# Nanobody design against an Smr domain-containing protein

The target is an Smr domain-containing protein from Poribacteria bacterium.

Target sequence: MKVLDLHGVRHKEVSGLVENLIHSSKEPIFKIIVGNSNRMLELVSEVLVKHSFKYDYENWSNMGAIVAYKDIE

Starting nanobody, numbered sequentially along the chain: DVQLVESGGGLVQAGGSLRLSCAASGFTGEIAYSYWGRQAPGKGREWVSGITGSSGYAAYASSVKGRFTISRDNAKNTLYLQMNNLKPEDTALYYCVKYVRVLDPGSGRYALPQYWGQGTQVTVSS

Every structure and binding outcome here is a prediction, and nothing has been measured.

## The binder's CDR3 and CDR2 loops

Q: Binder Y99 rests against target M1, I29 and V67, and binder R101 forms a salt bridge with target D56. Is Y99F with R101N an upgrade?

A: No, a predicted downgrade, so the starting design remains the parent sequence. No reliable binding arrangement emerges. Losing the charge pair may be responsible, but this round cannot separate that from losing the tyrosine hydroxyl.

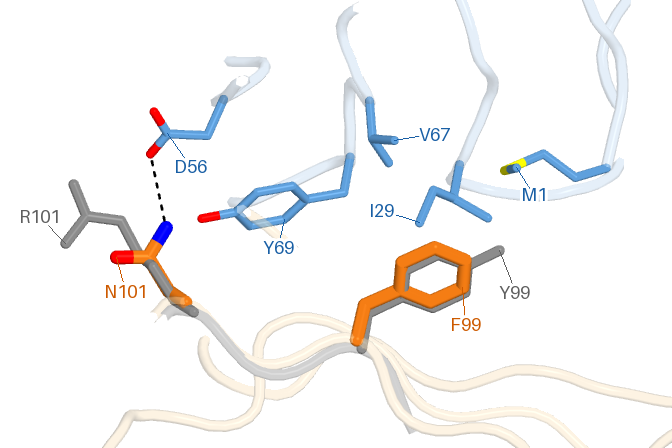
Y99F and R101N near target M1, I29, D56, V67 and Y69, with old side chains gray, new ones orange and target residues blue. Here and below, any dashes link polar atoms that lie close in one sampled model; the text goes by what most predictions agree on, which may be fewer bonds.

Q: Binder T52 touches target P28 and K70, while binder D104 lies against target W60. Does T52S with D104N favour or disfavour binding?

A: It strongly favours predicted binding, and both substitutions enter the parent sequence. S52 hydrogen-bonds to target D71, as does the backbone of binder S55, and N104 stays against W60. Binder Y33 trades target E27 and P28 for Y69. A smaller residue may let CDR2 settle against D71, and a neutral amide may suit the tryptophan, but neither effect is isolated.

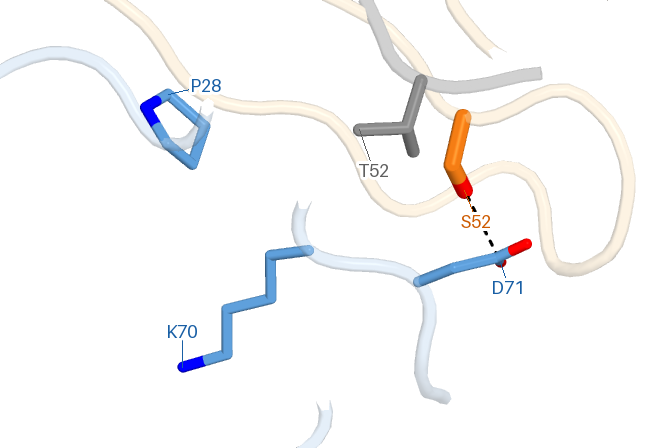
T52S with target P28, K70 and D71.

Q: Binder N104 touches target W60, and binder R109 touches target M63. Suppose N104L and R109I were present: would this be a poorer binder?

A: Yes, a far poorer one in the prediction. Both new side chains keep the same partners, while CDR2 contacts shift around target D71 to E73. The contacts explain little, though one or both positions may prefer a polar group.

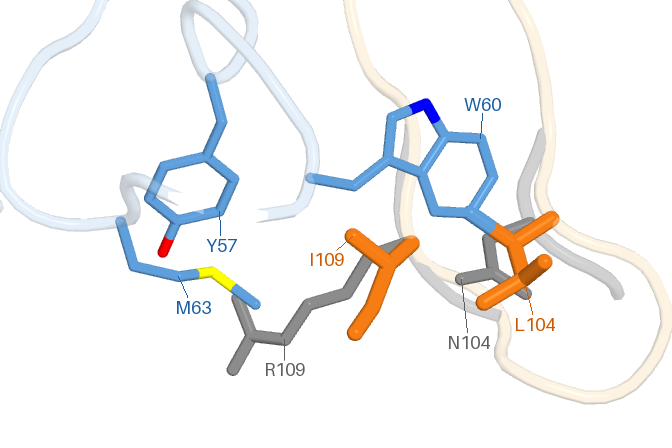
N104L and R109I with target Y57, W60 and M63.

Q: Binder A32 sits against target Y69, and binder Y57 against target K70 and I72. Is A32L with Y57G harmful or helpful?

A: Very harmful to computed binding. The nanobody can no longer be placed with confidence. Leucine may crowd Y69, and glycine removes an aromatic surface, so either could be the cause.

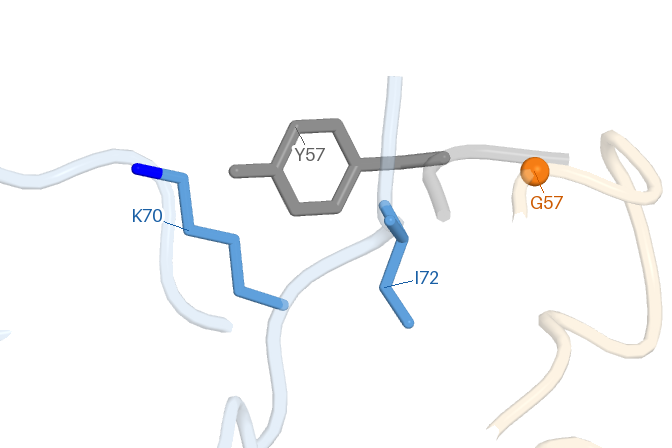
Binder Y57G with target K70 and I72.

Q: Binder G53 makes no consistent target contact. Is the G53A variant better, worse or the same as the parent sequence?

A: Much worse, as modelled, with no dependable complex. The loop may need a backbone shape that glycine adopts easily, or it may lack room for a methyl group.

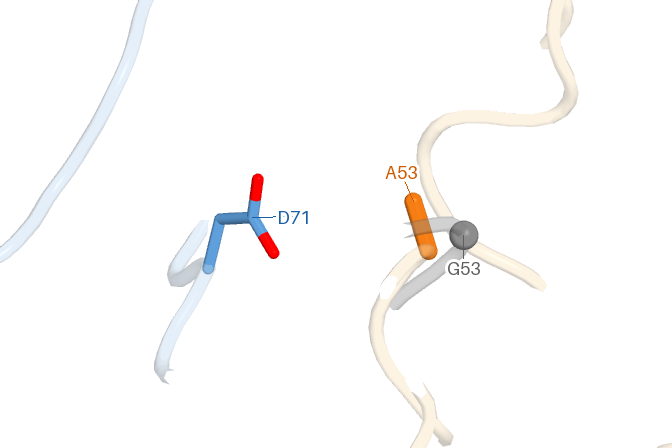
G53A beside target D71.

## The target's strands

Q: Binder R101 pairs with the negative charge of target D56. What does R101V do to binding?

A: It greatly weakens predicted binding, leaving no convincing placement on the target. Valine is short and uncharged, and this lone substitution suggests that the salt bridge is an anchor.

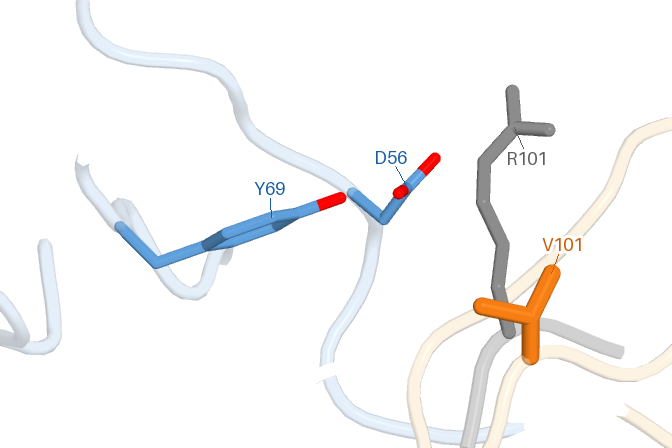
R101V with target D56 and Y69.

Q: Binder Y99 covers target I29 and V67, while binder A58 and Q114 have no regular partners. Is the combination of A58I, Y99M and Q114E an upgrade?

A: No, a large computed downgrade. M99 keeps both contacts, I58 still has none, and E114 only grazes target M1. These modest changes do not explain the loss or identify its source.

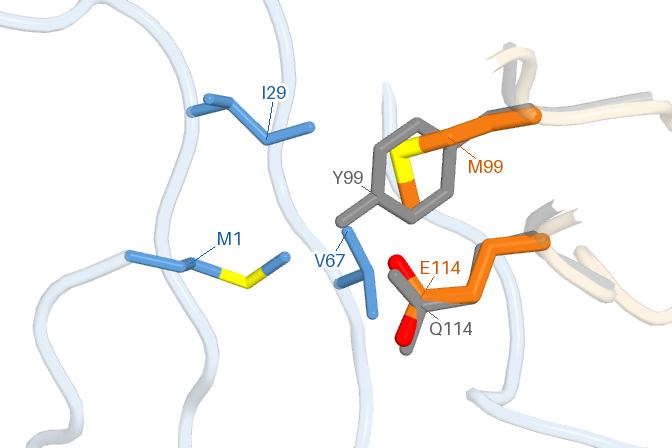
Y99M and Q114E with target M1, I29 and V67.

Q: Binder Y33 lies against target I29 and Y69. Does Y33V favour or disfavour binding?

A: It strongly disfavours modelled binding, and the bound arrangement becomes uncertain. Valine is probably too short to span the two target side chains as the aromatic ring does.

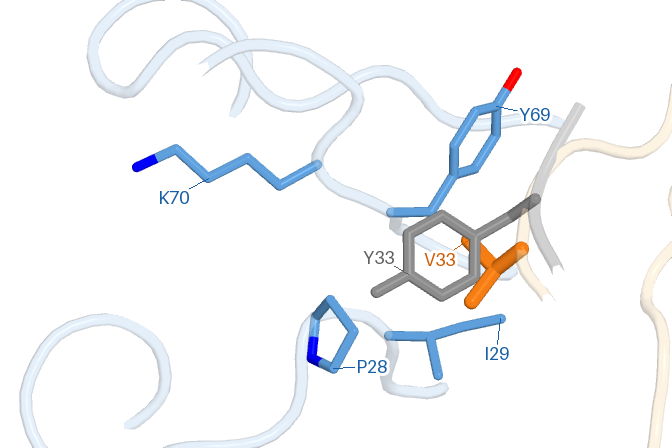
Y33V with target P28, I29, Y69 and K70.

## The target loops at W60 and D71

Q: Binder V102 presses against target W60. With V102A present, would the nanobody become a poorer binder?

A: No, it is predicted to be a better one, and V102A joins the parent sequence. A102 still touches W60 and adds a hydrogen bond to it through its own backbone. Binder P113 also reaches W60. Trimming the side chain plausibly lets CDR3 close around the tryptophan.

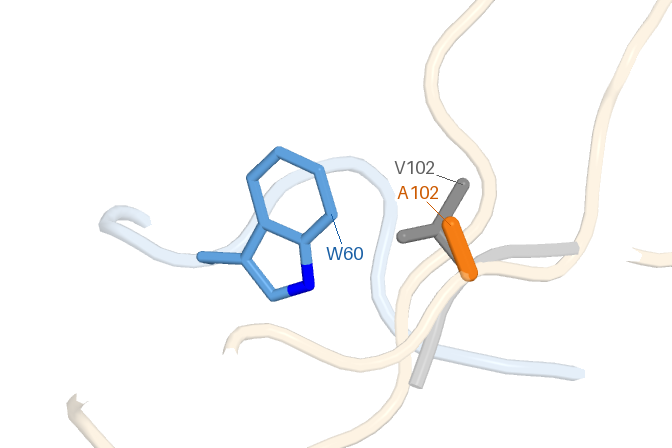
V102A beside target W60.

Q: Binder G56 only brushes target D71. Is G56Q harmful or helpful?

A: Very harmful, according to the prediction. Q56 makes equally little contact, but binder S55 loses its backbone hydrogen bond to D71, and binder Y33 moves from target Y69 back to E27 and P28. This partly reverses the second round's rearrangement, suggesting that glycine supports the favoured CDR2 shape.

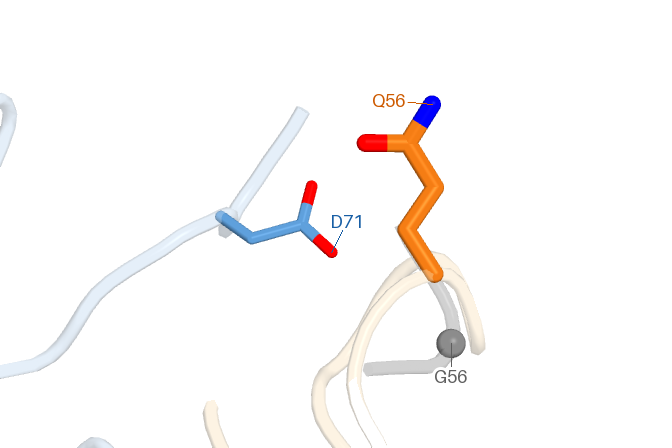
G56Q near target D71, with the old binder laid onto the new pose.

## Around target I29, V67 and Y69

Q: Binder A32 contacts target Y69. Is A32M better, worse or the same for binding, compared with the parent sequence?

A: Far worse in the model. M32 still meets Y69, but CDR2 contacts are reshuffled, and binder S52 no longer nestles against target D71. Extra bulk may shift the nanobody, which would also fit the round containing A32L.

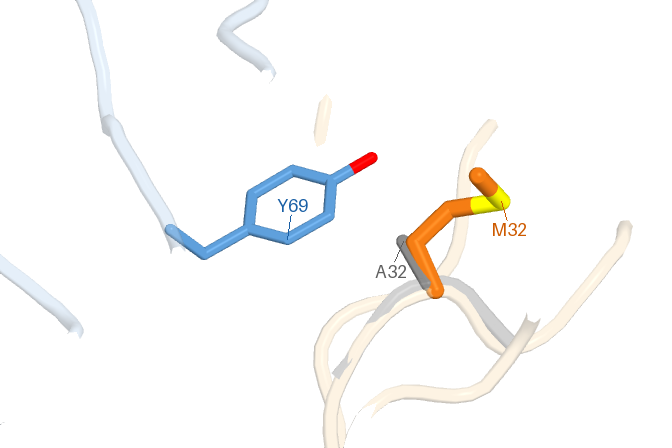
A32M beside target Y69.

Q: Binder Y99 touches target I29 and V67, and binder S107 has no stable contact. Binder L112 lies on target D56, V67 and Y69 and shares a backbone hydrogen bond with target Y57. What do Y99L, S107A and L112M together do to binding?

A: They strengthen predicted binding, and all three are carried forward. L99 and M112 keep the old contacts, M112 adds target Y55, and A107 skims target W60. Binder Y35 reaches target I29, and binder S54 hydrogen-bonds to target K54 and D71, although some other CDR2 contacts go. The hydrophobic side chains may fit the strands more closely, but no single substitution can be credited.

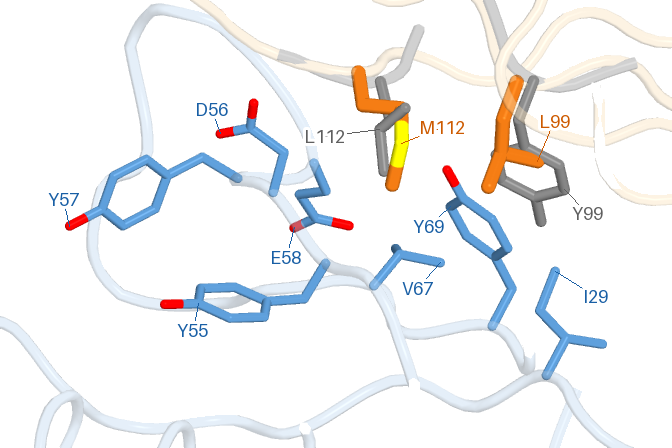
Y99L and L112M with target I29, Y55, D56, Y57, V67 and Y69.

Q: Binder L99 rests on target I29 and V67. Is L99E an upgrade?

A: No, a steep predicted downgrade, with no trustworthy complex. Burying a carboxylate against two hydrocarbon side chains probably strips away its water without supplying a polar partner.

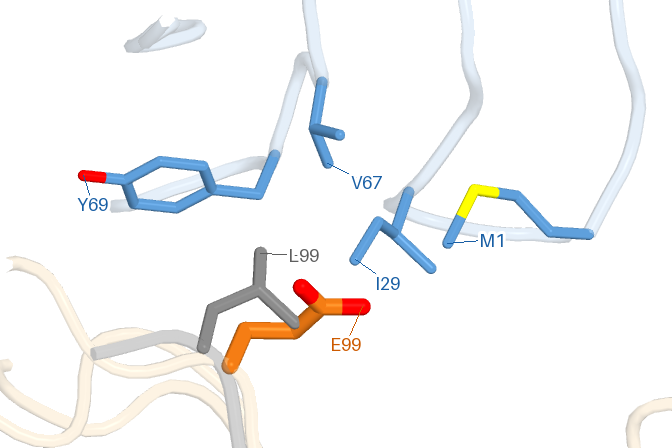
L99E with target M1, I29, V67 and Y69.

## The target's C-terminal end and the CDR3 contacts

Q: Binder Y57 lies along target K70, D71, I72 and E73. Does Y57F favour or disfavour binding?

A: It does neither in the prediction, and the parent sequence keeps tyrosine. F57 touches the same residues, suggesting that the ring does the work and the hydroxyl adds little.

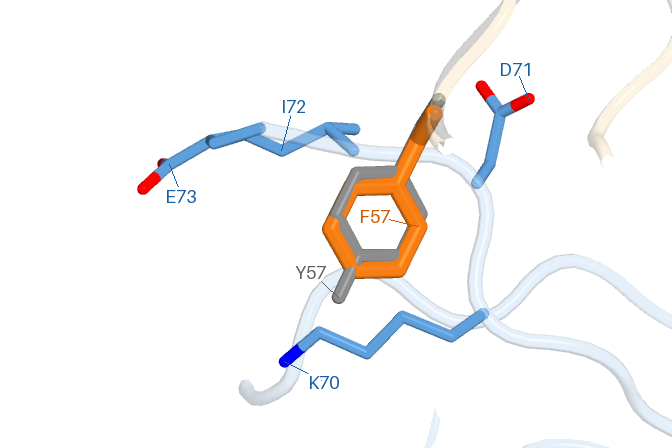
Binder Y57F with target K70, D71, I72 and E73.

Q: Binder S55 hydrogen-bonds to both the backbone and side chain of target D71. Binder R101 pairs with target D56, and binder P113 touches target W60. Would S55T, R101Q and P113V together make a poorer binder?

A: Yes, it is expected to be much poorer. T55 keeps only the bond to the D71 backbone, Q101 offers a neutral hydrogen bond in place of the salt bridge, and V113 still touches W60. Binder S54 also loses its bond to target K54. Losing arginine's charge is a likely contributor, given R101V, but the other substitutions may matter too.

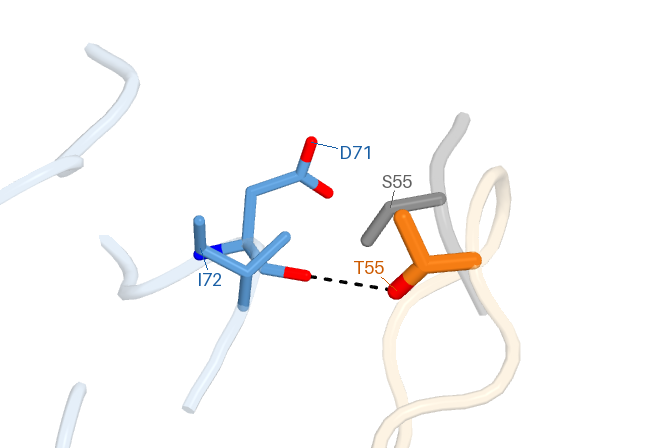
S55T with target D71 and I72.

Q: Binder R109 touches target W60 and M63 and hydrogen-bonds to the W60 backbone. Binder M112 covers target Y55, D56, V67 and Y69, and binder P113 meets W60. Is the combination of R109P, M112L and P113I harmful or helpful?

A: Very harmful to computed binding, so the parent sequence stands. P109 touches target Y57 and M63 but loses the hydrogen bond, L112 gives up target Y55, and I113 has no lasting contact. Binder A102 and P105 gain packing against W60, apparently without compensating. Adding one proline and removing another may reshape CDR3, although the effects cannot be separated.

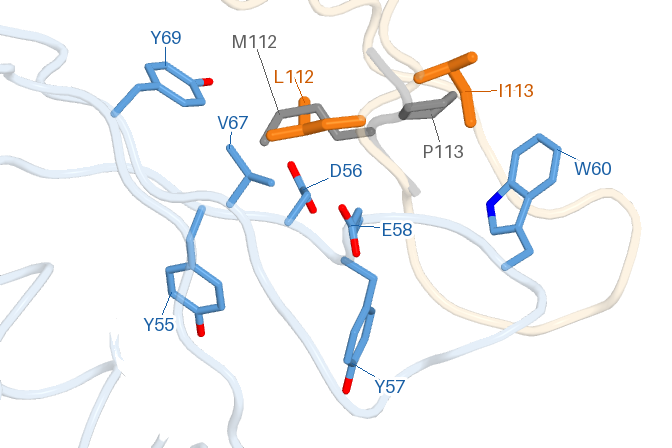
M112L and P113I with target Y55, D56, Y57, W60, V67 and Y69.

## The whole interface

The best design carries T52S, Y99L, V102A, D104N, S107A and L112M. Its interface is modelled with confidence, and it is predicted to bind far better than the starting nanobody.

Final sequence: DVQLVESGGGLVQAGGSLRLSCAASGFTGEIAYSYWGRQAPGKGREWVSGISGSSGYAAYASSVKGRFTISRDNAKNTLYLQMNNLKPEDTALYYCVKLVRALNPGAGRYAMPQYWGQGTQVTVSS

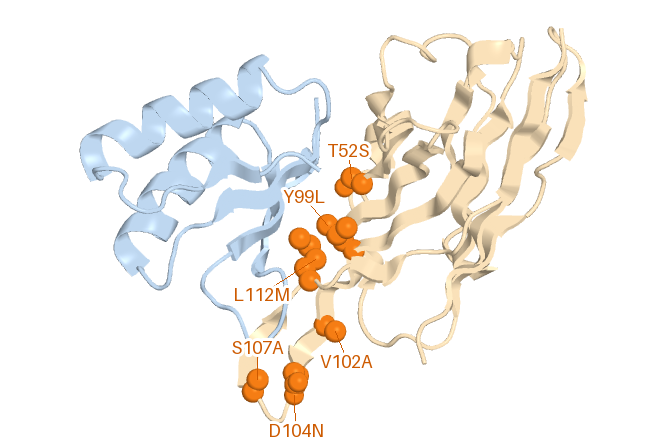
The final complex, with the target pale blue, the binder pale orange and side chains that differ from the start as orange spheres.

On the target's strands, the predictions favour hydrophobic cover for I29, V67 and Y69, supplied by binder Y33, L99 and M112, with a small alanine at 32. They also favour arginine at binder 101, opposite target D56.

Around target W60, they favour a small residue at binder 102. The best design completes this site with polar N104 and R109, plus A111 and P113, though their individual contributions are untested.

At the target's C-terminal end, they favour small hydrogen-bonding residues facing D71, here binder S52, S54 and S55. Either tyrosine or phenylalanine supplies the ring at binder 57.

In the binder, the predictions argue against bulk at 32, valine in place of the ring at 33, a negative charge at 99, losing the positive charge at 101, and replacing G53 or G56, even though these glycines hardly contact the target.